# Supplementary Note: Sequence changes in a nanobody modelled against the ribosomal silencing factor RsfS

Trp99 of the target was the most distinctive residue of this site: a broad aromatic side chain on a strand, next to Val100 and Leu101. Acidic residues (Glu92, Asp103, Glu115) and a helical pair, Phe119 and Tyr120, lay around it. The target was RsfS from Pseudomonadota, a protein that silences ribosomes by binding the large subunit. The binder was a nanobody. Structures and outcomes alike were computed, not measured.

Target sequence: MTNLSQAQQSVASPPPSASDLQLAEAGKLHALVMQSLDDDQAQEVVSIPLAGKSNIADFMVIASGRSTRQVASMAQKLAERIKEAGGSARIEGLTNADWVLIDAGDVIVHLFRPEVRSFYNLERMWAFGDAPEAPNA

Starting nanobody: QVQLVESGGGLVRTGGSLRLSCAASGSISSLSIMKWYRQAPGLQREWIATILSERLIRYASSVEGRFTGSRENEETVYLYLNNLEPEDTAVYYCEVVGGRYGRRYWGQGTQVTVSS

Backbone model:
């Protein structure tokens, strides 16, 4: 049996840096987002880490809902749960609720009706340096 | 259905600045992707910026640091062109991608001319 006093001494770590605390908080926010979408039965949930690709957020999460009502409900519940946990969230697109953006700072969430999701191809936007095809007039 | 009007172009000297605007009229969804492109004579159209929201904006590497996009609301975006060079001479176009079917709409463009 090992000496517990040596284990206690080896457990003392330097305090985390501000950057370490930001990453831990982003991980907690991301987990809350994924749990909220799972609780509300979101479909085809995709989580894309943005480290090394973009500095606007740590994660981009894309998911679908079965109806505009479900999309709107998932968005509002997500924002409420984030605020209850001490975070902030801004919602755009609730009027039509066929595509809703929830900007939670470190995590960006896009909720779609499935048919709308296929037309926007937002997964390509997160590919840093990847420009959408220019359409003809 | 949707009409886009670019404005703010003009003739400026090297080192000058301009503000371009793009206003959408007509029926679009409350959330849309607005983009800036430019096309110089004899060249292919070049993507400049993508503006999704007030905060979510991406730039082409050729203009990052000199051009700044902003979104005033769902229907209006700006492009601030700073430290202009003759190579920035082009027609600048706005595109919106929006609505239930992700339809693409283009404006007719606004001319930017940068003199030496």
């Amino acid at each position: 049996m090992t000496n517990l006093s040596q284990a206690q001494q080896s457990v003392a770590s330097p305090p985390p840096s501000a950057s370490d605390l930001q990453l831990a908080e982003a991980g907690k926010l991301h987990a809350l987002v994924m749990q909220s979408l799972d609780d509300d039965q979101a479909q085809e949930v995709v989580s894309i880490p943005l480290a090394g690709k973009s500095n606007i957020a740590d994660f981009m999460v894309i998911a679908s809902g079965r109806s505009t009502r479900q999309v709107a409900s998932m968005a509002q519940k997500l924002a409420e749960r984030i605020k209850e946990a001490g975070g902030s969230a801004r919602i755009e697109g609730l009027t039509n609720a066929d595509w809703v953006l929830i900007d939670a700072g470190d995590v960006i969430v896009h909720l779609f009706r499935p048919e709308v999701r296929s037309f926007y191809n937002l997964e390509r936007m997160w590919a840093f340096g990847d420009a959408p095809e220019a359409p003809n007039a | 259905q949707v009409q886009l009007v670019e404005s703010g172009g003009g003739l400026v000297r090297t080192g000058g600045s301009l503000r371009l605007s793009c206003a959408a009229s007509g029926s679009i969804s409350s959330l849309s992707i607005m983009k800036w492109y430019r096309q110089a004579p004899g060249l292919q159209r070049e993507w400049i910026a993508t503006i999704l929201s007030e905060r979510l904006i991406r730039y082409a590497s050729s203009v990052e640091g000199r051009f700044t996009g902003s979104r005033e609301n769902e229907e209006t975006v700006y492009l601030y062109l700073n430290n202009l060079e003759p190579e920035d001479t082009a027609v600048y176009y706005c595109e919106v991608v929006g609505g239930r079917y992700g339809r693409r709409y283009w404006g007719q463009g606004t001319q930017v001319t940068v003199s030496s």

Residues are numbered sequentially along each chain. In the starting model, the binder's Leu31 and Ile33 (CDR1) and Leu52 (CDR2) packed against target Trp99. Leu56 (CDR2) covered Ile56, Leu101 and Ile108, while Arg55 formed a salt bridge with Asp103. In CDR3, Val97 met Tyr120, Tyr101 met Phe119, and Arg100 paired with Glu115. Each variant below was compared with the working design, the best found up to that point.

## 1. L52M

The change L52M, in CDR2, reduced predicted binding. Leu52 had packed on target Trp99; Met52 kept that contact and added Leu122, Met125 and Trp126. Elsewhere, Leu31 lost Leu101 and the backbone hydrogen bond from binder Gly99 to Tyr120 disappeared. Those losses may have outweighed the wider reach of methionine. Leu52 was kept.

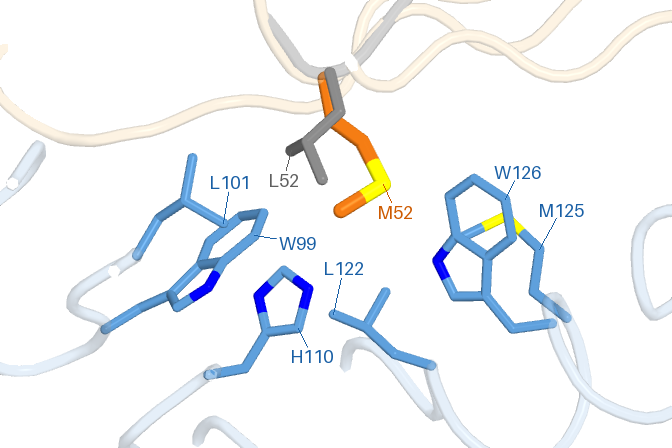
L52M beside target residues Trp99, Leu101, His110, Leu122, Met125 and Trp126, with the old side chain gray, the new one orange and the target blue. In every panel, a dashed line is a polar contact in that particular model; only those that persist from model to model count as bonds in the text.

## 2. G102N

With G102N, in CDR3, the modelled interaction became far weaker. Gly102 had lain lightly against target Phe119 and Tyr120, and the asparagine variant gave no reliable placement on the target. A likely reason is that this spot had little room for any side chain. The glycine stayed.

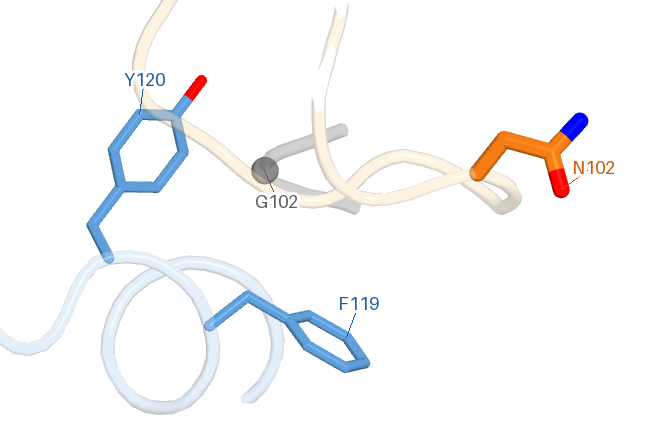
G102N laid onto the earlier design's pose, with target Phe119 and Tyr120.

## 3. S53T

The change S53T, in CDR2, improved predicted binding. Ser53 had only grazed target Glu92 and Leu101, whereas Thr53 packed on Leu101. Threonine keeps the hydroxyl and adds a methyl group, which probably suited the hydrophobic leucine. Thr53 was carried forward into the working design.

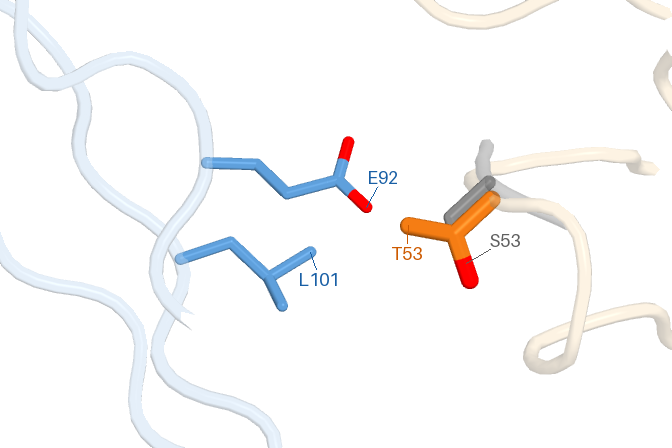
S53T beside target Glu92 and Leu101.

## 4. I57P

I57P, also in CDR2, was predicted to diminish binding severely. Ile57 had made only slight contact with target Ile56, and with proline the model no longer settled on a dependable pose. Proline restricts the backbone, so the loop may have lost its shape. Ile57 was retained.

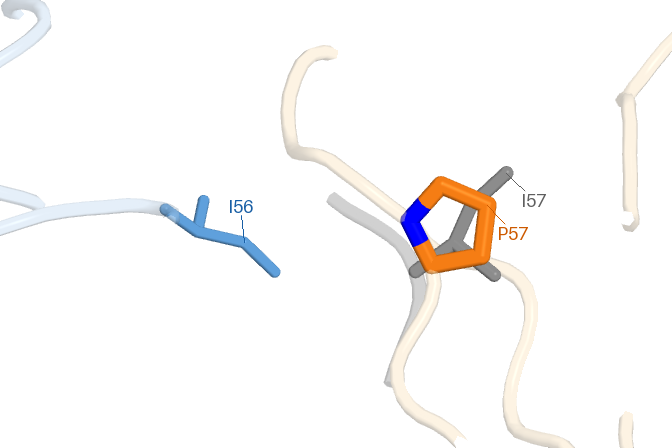
I57P laid onto the earlier design's pose, with target Ile56.

## 5. G98D

For G98D, in CDR3, the modelled interface deteriorated. Gly98 had touched target Tyr120 lightly; the new aspartate brushed Phe119 as well. Lys35 gained a salt bridge with Glu133, and Val97 gained packing on Phe119 and a backbone hydrogen bond to Tyr120. Against this, the binder's Arg100 lost its salt bridge with Glu115, and Tyr101 no longer packed on Phe119. The added negative charge may have disturbed Arg100. Gly98 remained for the time being.

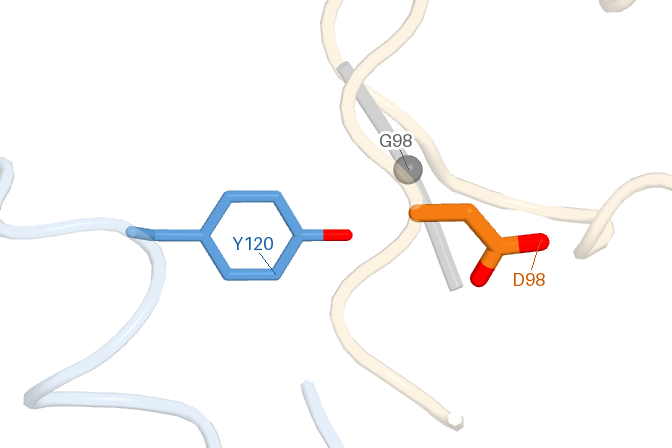
G98D beside target Tyr120.

## 6. R58K, V97I, G98S and R103E

This variant combined R58K in CDR2 with V97I, G98S and R103E in CDR3, and together they were predicted to boost binding. Lys58 kept the hydrogen bond to the backbone of target Trp126 and the packing on that residue, and it also reached Gly129. Ile97 still packed on Tyr120, Ser98 still touched it lightly, and residue 103 had no steady target contact before or after. Leu31 gained Val100, Lys35 gained Met125, and Ser61 gained a backbone hydrogen bond to Asp130. Because the four changes came together, none can be credited alone. All four entered the working design.

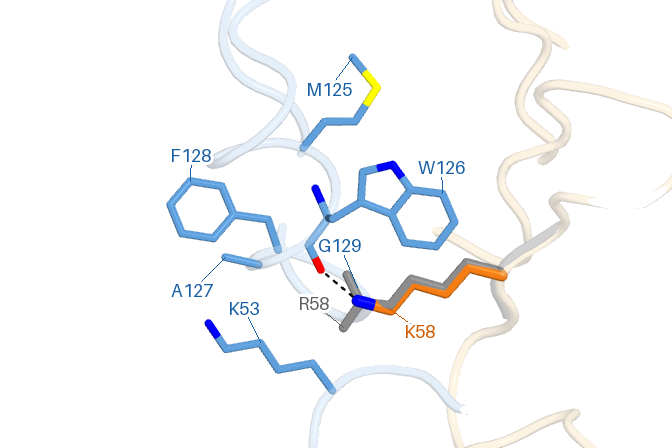
R58K beside target Lys53, Met125, Trp126, Ala127, Phe128 and Gly129.

## 7. R100F

R100F, in CDR3, left predicted binding essentially unchanged. Arg100 had formed salt bridges with target Asp98 and Glu115. Phe100 instead packed on Asp98, Glu115 and Val116, while a hydrogen bond from Ser61 to Asp130 was lost. Packing by the aromatic ring may have roughly offset the missing charge pairs. With no gain, Arg100 was kept.

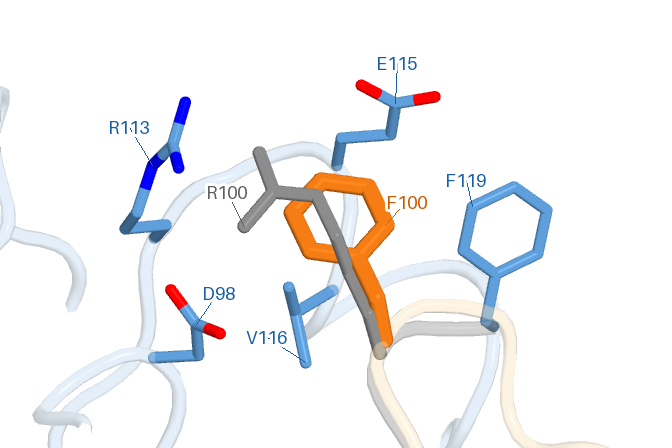
R100F beside target Asp98, Arg113, Glu115, Val116 and Phe119.

## 8. I57S

The change I57S, in CDR2, weakened the modelled interaction. Ile57 had barely met target Ile56; Ser57 barely met Trp126. The larger differences lay elsewhere: Glu54 lost its salt bridge with Arg90, and Ser61 lost its hydrogen bonds to Asp130. The smaller, polar serine may have supported the loop less well than isoleucine. Ile57 stayed in place.

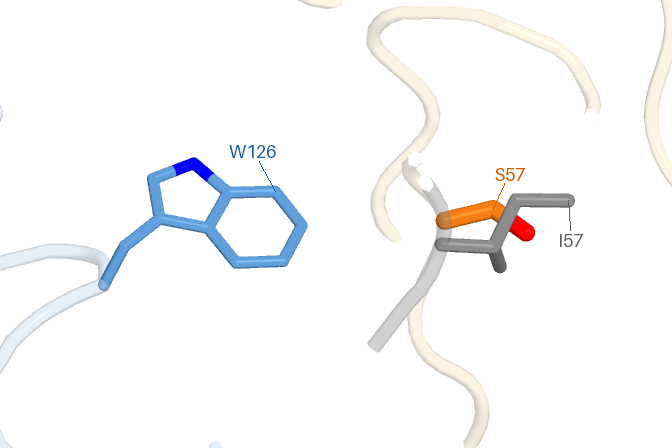
I57S beside target Trp126.

## 9. G102V

G102V, in CDR3, caused a large drop in predicted binding. Unlike glycine, Val102 packed firmly on target Phe119 and Tyr120, yet Leu31 lost Gly93 and Val100, and Lys35 lost Met125. The extra bulk probably cost more than its local contacts returned. Gly102 was preserved.

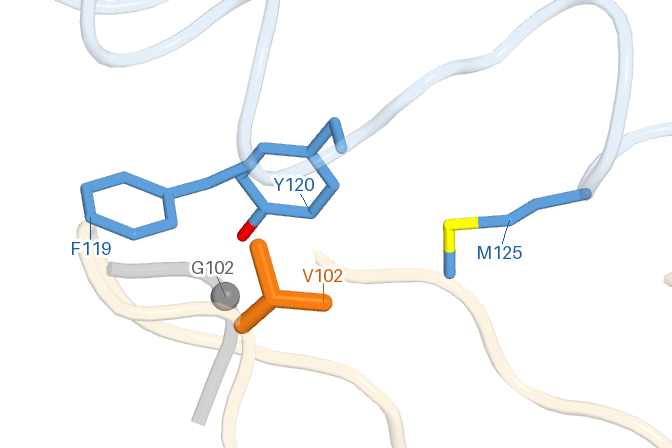
G102V beside target Phe119, Tyr120 and Met125.

## 10. S32N

S32N, in CDR1, improved the modelled interface. Both Ser32 and Asn32 made only light contact with target Trp99, and Ser61 actually lost its hydrogen bonds to Asp130. The contacts therefore do not explain the gain. Asn32 joined the working design.

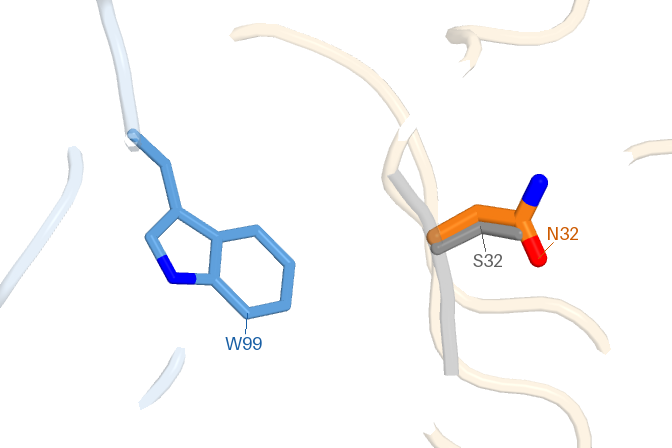
S32N beside target Trp99.

## 11. L56N

Predicted binding was reduced by L56N, in CDR2. Leu56 had packed on target Ile56, Leu101 and Ile108, but Asn56 kept only Ile56. A polar side chain was probably a poor match for this hydrophobic patch. The leucine was retained.

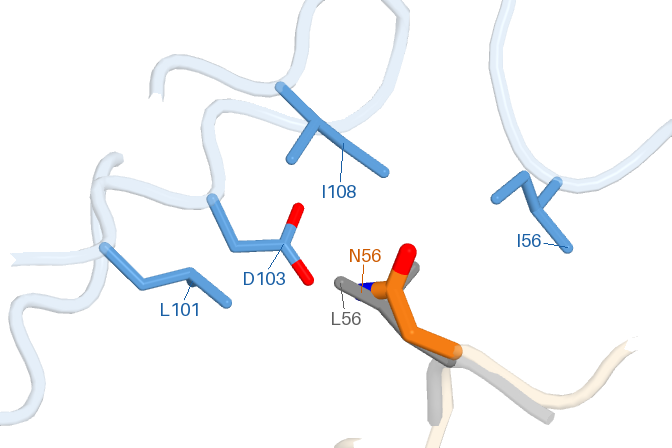
L56N beside target Ile56, Leu101, Asp103 and Ile108.

## 12. Y101F

Y101F, in CDR3, was predicted to diminish binding. The change removed only a hydroxyl, and Phe101 packed on target Phe119 just as Tyr101 had. Leu52 lost its contact with Leu101, but nothing at position 101 itself accounted for the result. Loss of the polar hydroxyl may have mattered, though the contacts do not show how. Tyr101 was kept.

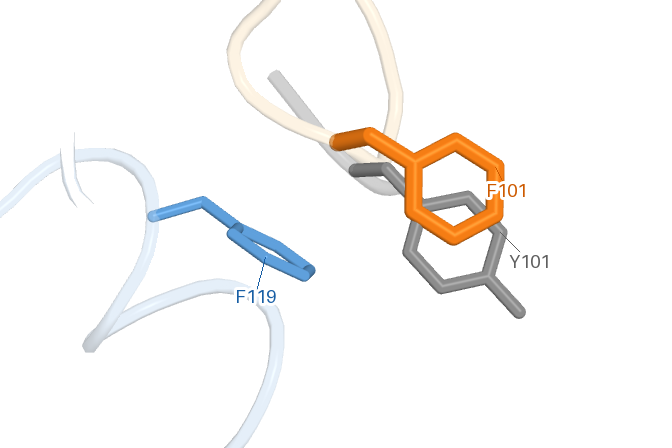
Y101F beside target Phe119.

## 13. G102N, in the updated background

G102N was tried again, now in the improved working design, and the modelled interaction again became much weaker. This time the pose could be read. Asn102 packed on target Phe119, as did Ile97, but Tyr101 lost that same residue and the binder's Arg100 lost its salt bridge with Glu115. The added side chain seems to have displaced its neighbours. Gly102 remained.

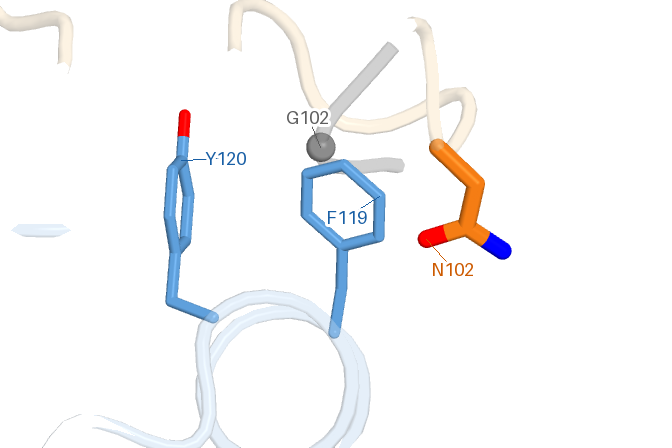
G102N in the updated background, beside target Phe119 and Tyr120.

## 14. L31K

The change L31K, in CDR1, made the modelled interface deteriorate. Leu31 had packed on target Glu92, Gly93, Trp99, Val100 and Leu101. Lys31 gained a salt bridge with Glu92 but lost Gly93 and Val100. One new charge pair probably did not repay the lost hydrophobic cover. Leu31 was kept.

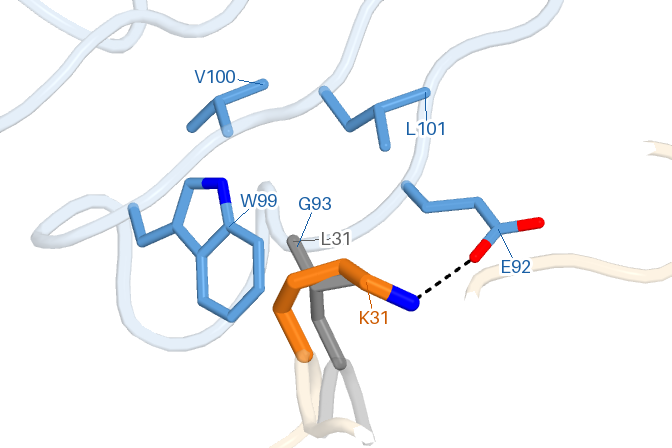
L31K beside target Glu92, Gly93, Trp99, Val100 and Leu101.

## 15. I97L

Under I97L, in CDR3, predicted binding was about the same. Ile97 and Leu97 both packed on target Tyr120, as expected of side chains equal in size and similarly hydrophobic. Arg45 and Trp106 gained contact with Pro135 without evident benefit. Ile97 was retained.

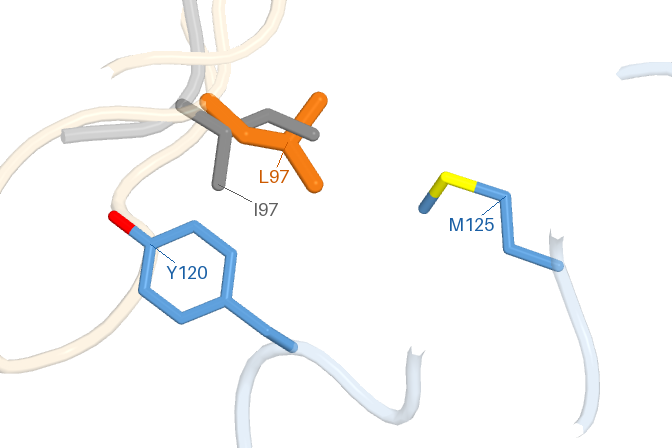
I97L beside target Tyr120 and Met125.

## 16. I57E

I57E, in CDR2, sharply reduced predicted binding. Glu57 touched target Ile56 and Trp126 as lightly as Ile57 had. Arg45 and Trp106 gained Pro135, while the binder's Arg100 came close to Arg113, a pairing of like charges. That repulsion may have contributed, but the contacts at position 57 do not explain so large a loss. The isoleucine stayed.

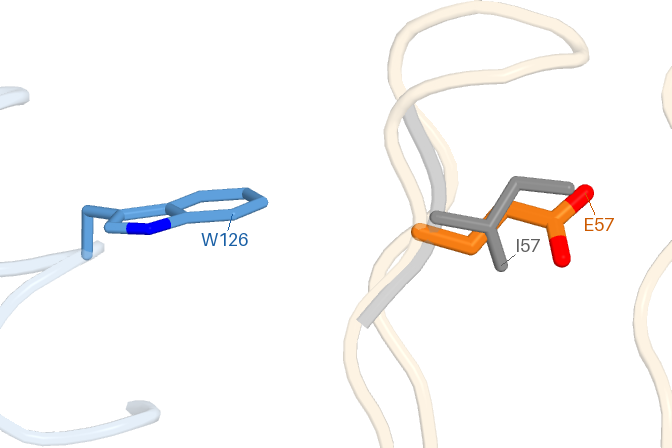
I57E beside target Trp126.

## 17. L56W, K58M, S98N and G102R

This variant joined L56W and K58M in CDR2 with S98N and G102R in CDR3, and the modelled interaction became far weaker. The pose shifted. Trp56 lost target Ile56 and Leu101 while gaining Trp126; Met58 packed on Met125 and Trp126; Asn98 touched Phe119 and Tyr120 lightly; Arg102 packed on Glu115. Binder Arg100 gave up its salt bridge with Glu115 for packing on Asn96, and Tyr101 lost Phe119. Bulk at position 102 may have contributed, but the combination cannot assign blame. None of the four was adopted.

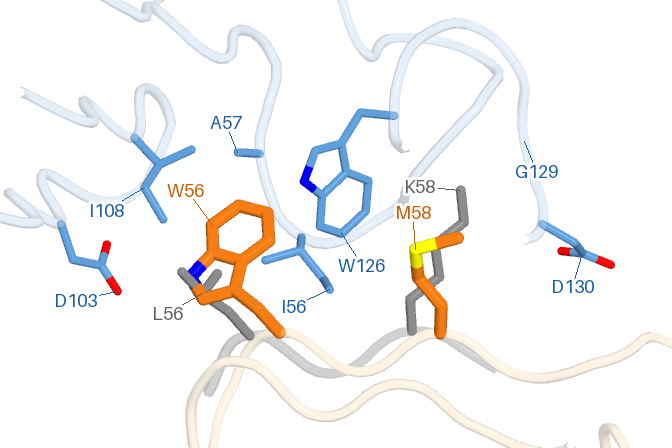
L56W and K58M beside target Ile56, Ala57, Asp103, Ile108, Trp126, Gly129 and Asp130.

## 18. T53N, E54P, K58R and G99P

Three CDR2 changes, T53N, E54P and K58R, were combined with G99P in CDR3, and the set was predicted to diminish binding greatly. In the working design, Thr53 packed on target Leu101, Glu54 paired with Arg90, Lys58 packed on Trp126, and the backbone of Gly99 hydrogen-bonded to Tyr120. The variant yielded no trustworthy pose. Two prolines may have strained the loops, though the individual effects cannot be separated. The working design was left as it stood.

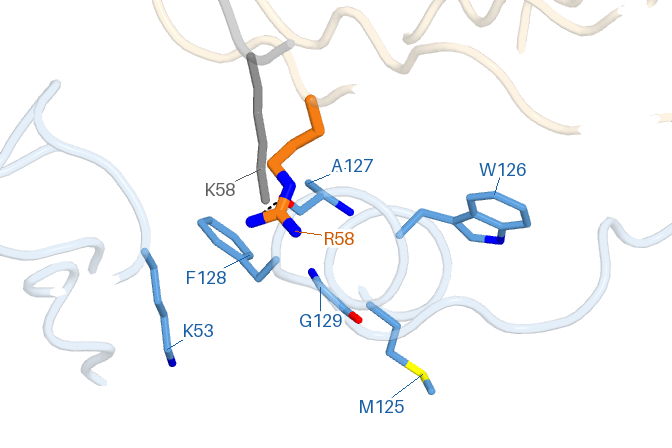
K58R beside target Lys53, Met125, Trp126, Ala127, Phe128 and Gly129.

## The best design

The best design carried S32N, S53T, R58K, V97I, G98S and R103E, and its predicted binding was far better than that of the starting nanobody.

Final nanobody: QVQLVESGGGLVRTGGSLRLSCAASGSISSLNIMKWYRQAPGLQREWIATILTERLIKYASSVEGRFTGSRENEETVYLYLNNLEPEDTAVYYCEVISGRYGERYWGQGTQVTVSS

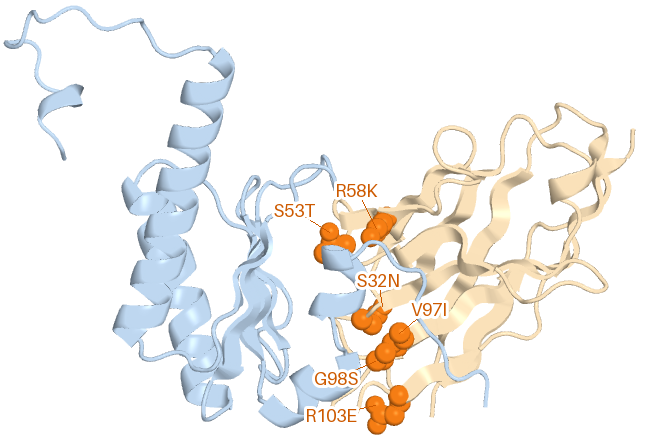
The whole final complex, with the target pale blue, the binder pale orange and the side chains that differ from the start shown as orange spheres.

## What this target wants from a binder

The predictions favoured a hydrophobic centre ringed by charge pairs. Around target Trp99 and Leu101, they favoured leucine at binder positions 31, 52 and 56; lysine, methionine and asparagine, respectively, did worse there. Threonine at 53 added useful packing on Leu101. Arg55 and Glu54 matched Asp103 and Arg90 by charge, although neither pairing was tested alone.

Against Phe119 and Tyr120, the predictions favoured tyrosine at 101 and a branched aliphatic side chain at 97, where isoleucine and leucine were equivalent. Position 100 accepted either arginine or phenylalanine. Glycine at 102 was the firmest requirement: asparagine and valine each failed badly there, and arginine failed within a combination. Isoleucine at 57 also deserved protection despite its slight contact, since proline, serine and glutamate all did worse.

Asparagine at 32 was favoured for reasons the contacts do not reveal. Lysine at 58 and serine at 98 belonged to a successful group, so their separate value remained uncertain; aspartate at 98 was best avoided. The broader lesson was to fill the hydrophobic patch without crowding the CDR3 turn, and to judge a new contact by what the rest of the interface gave up for it.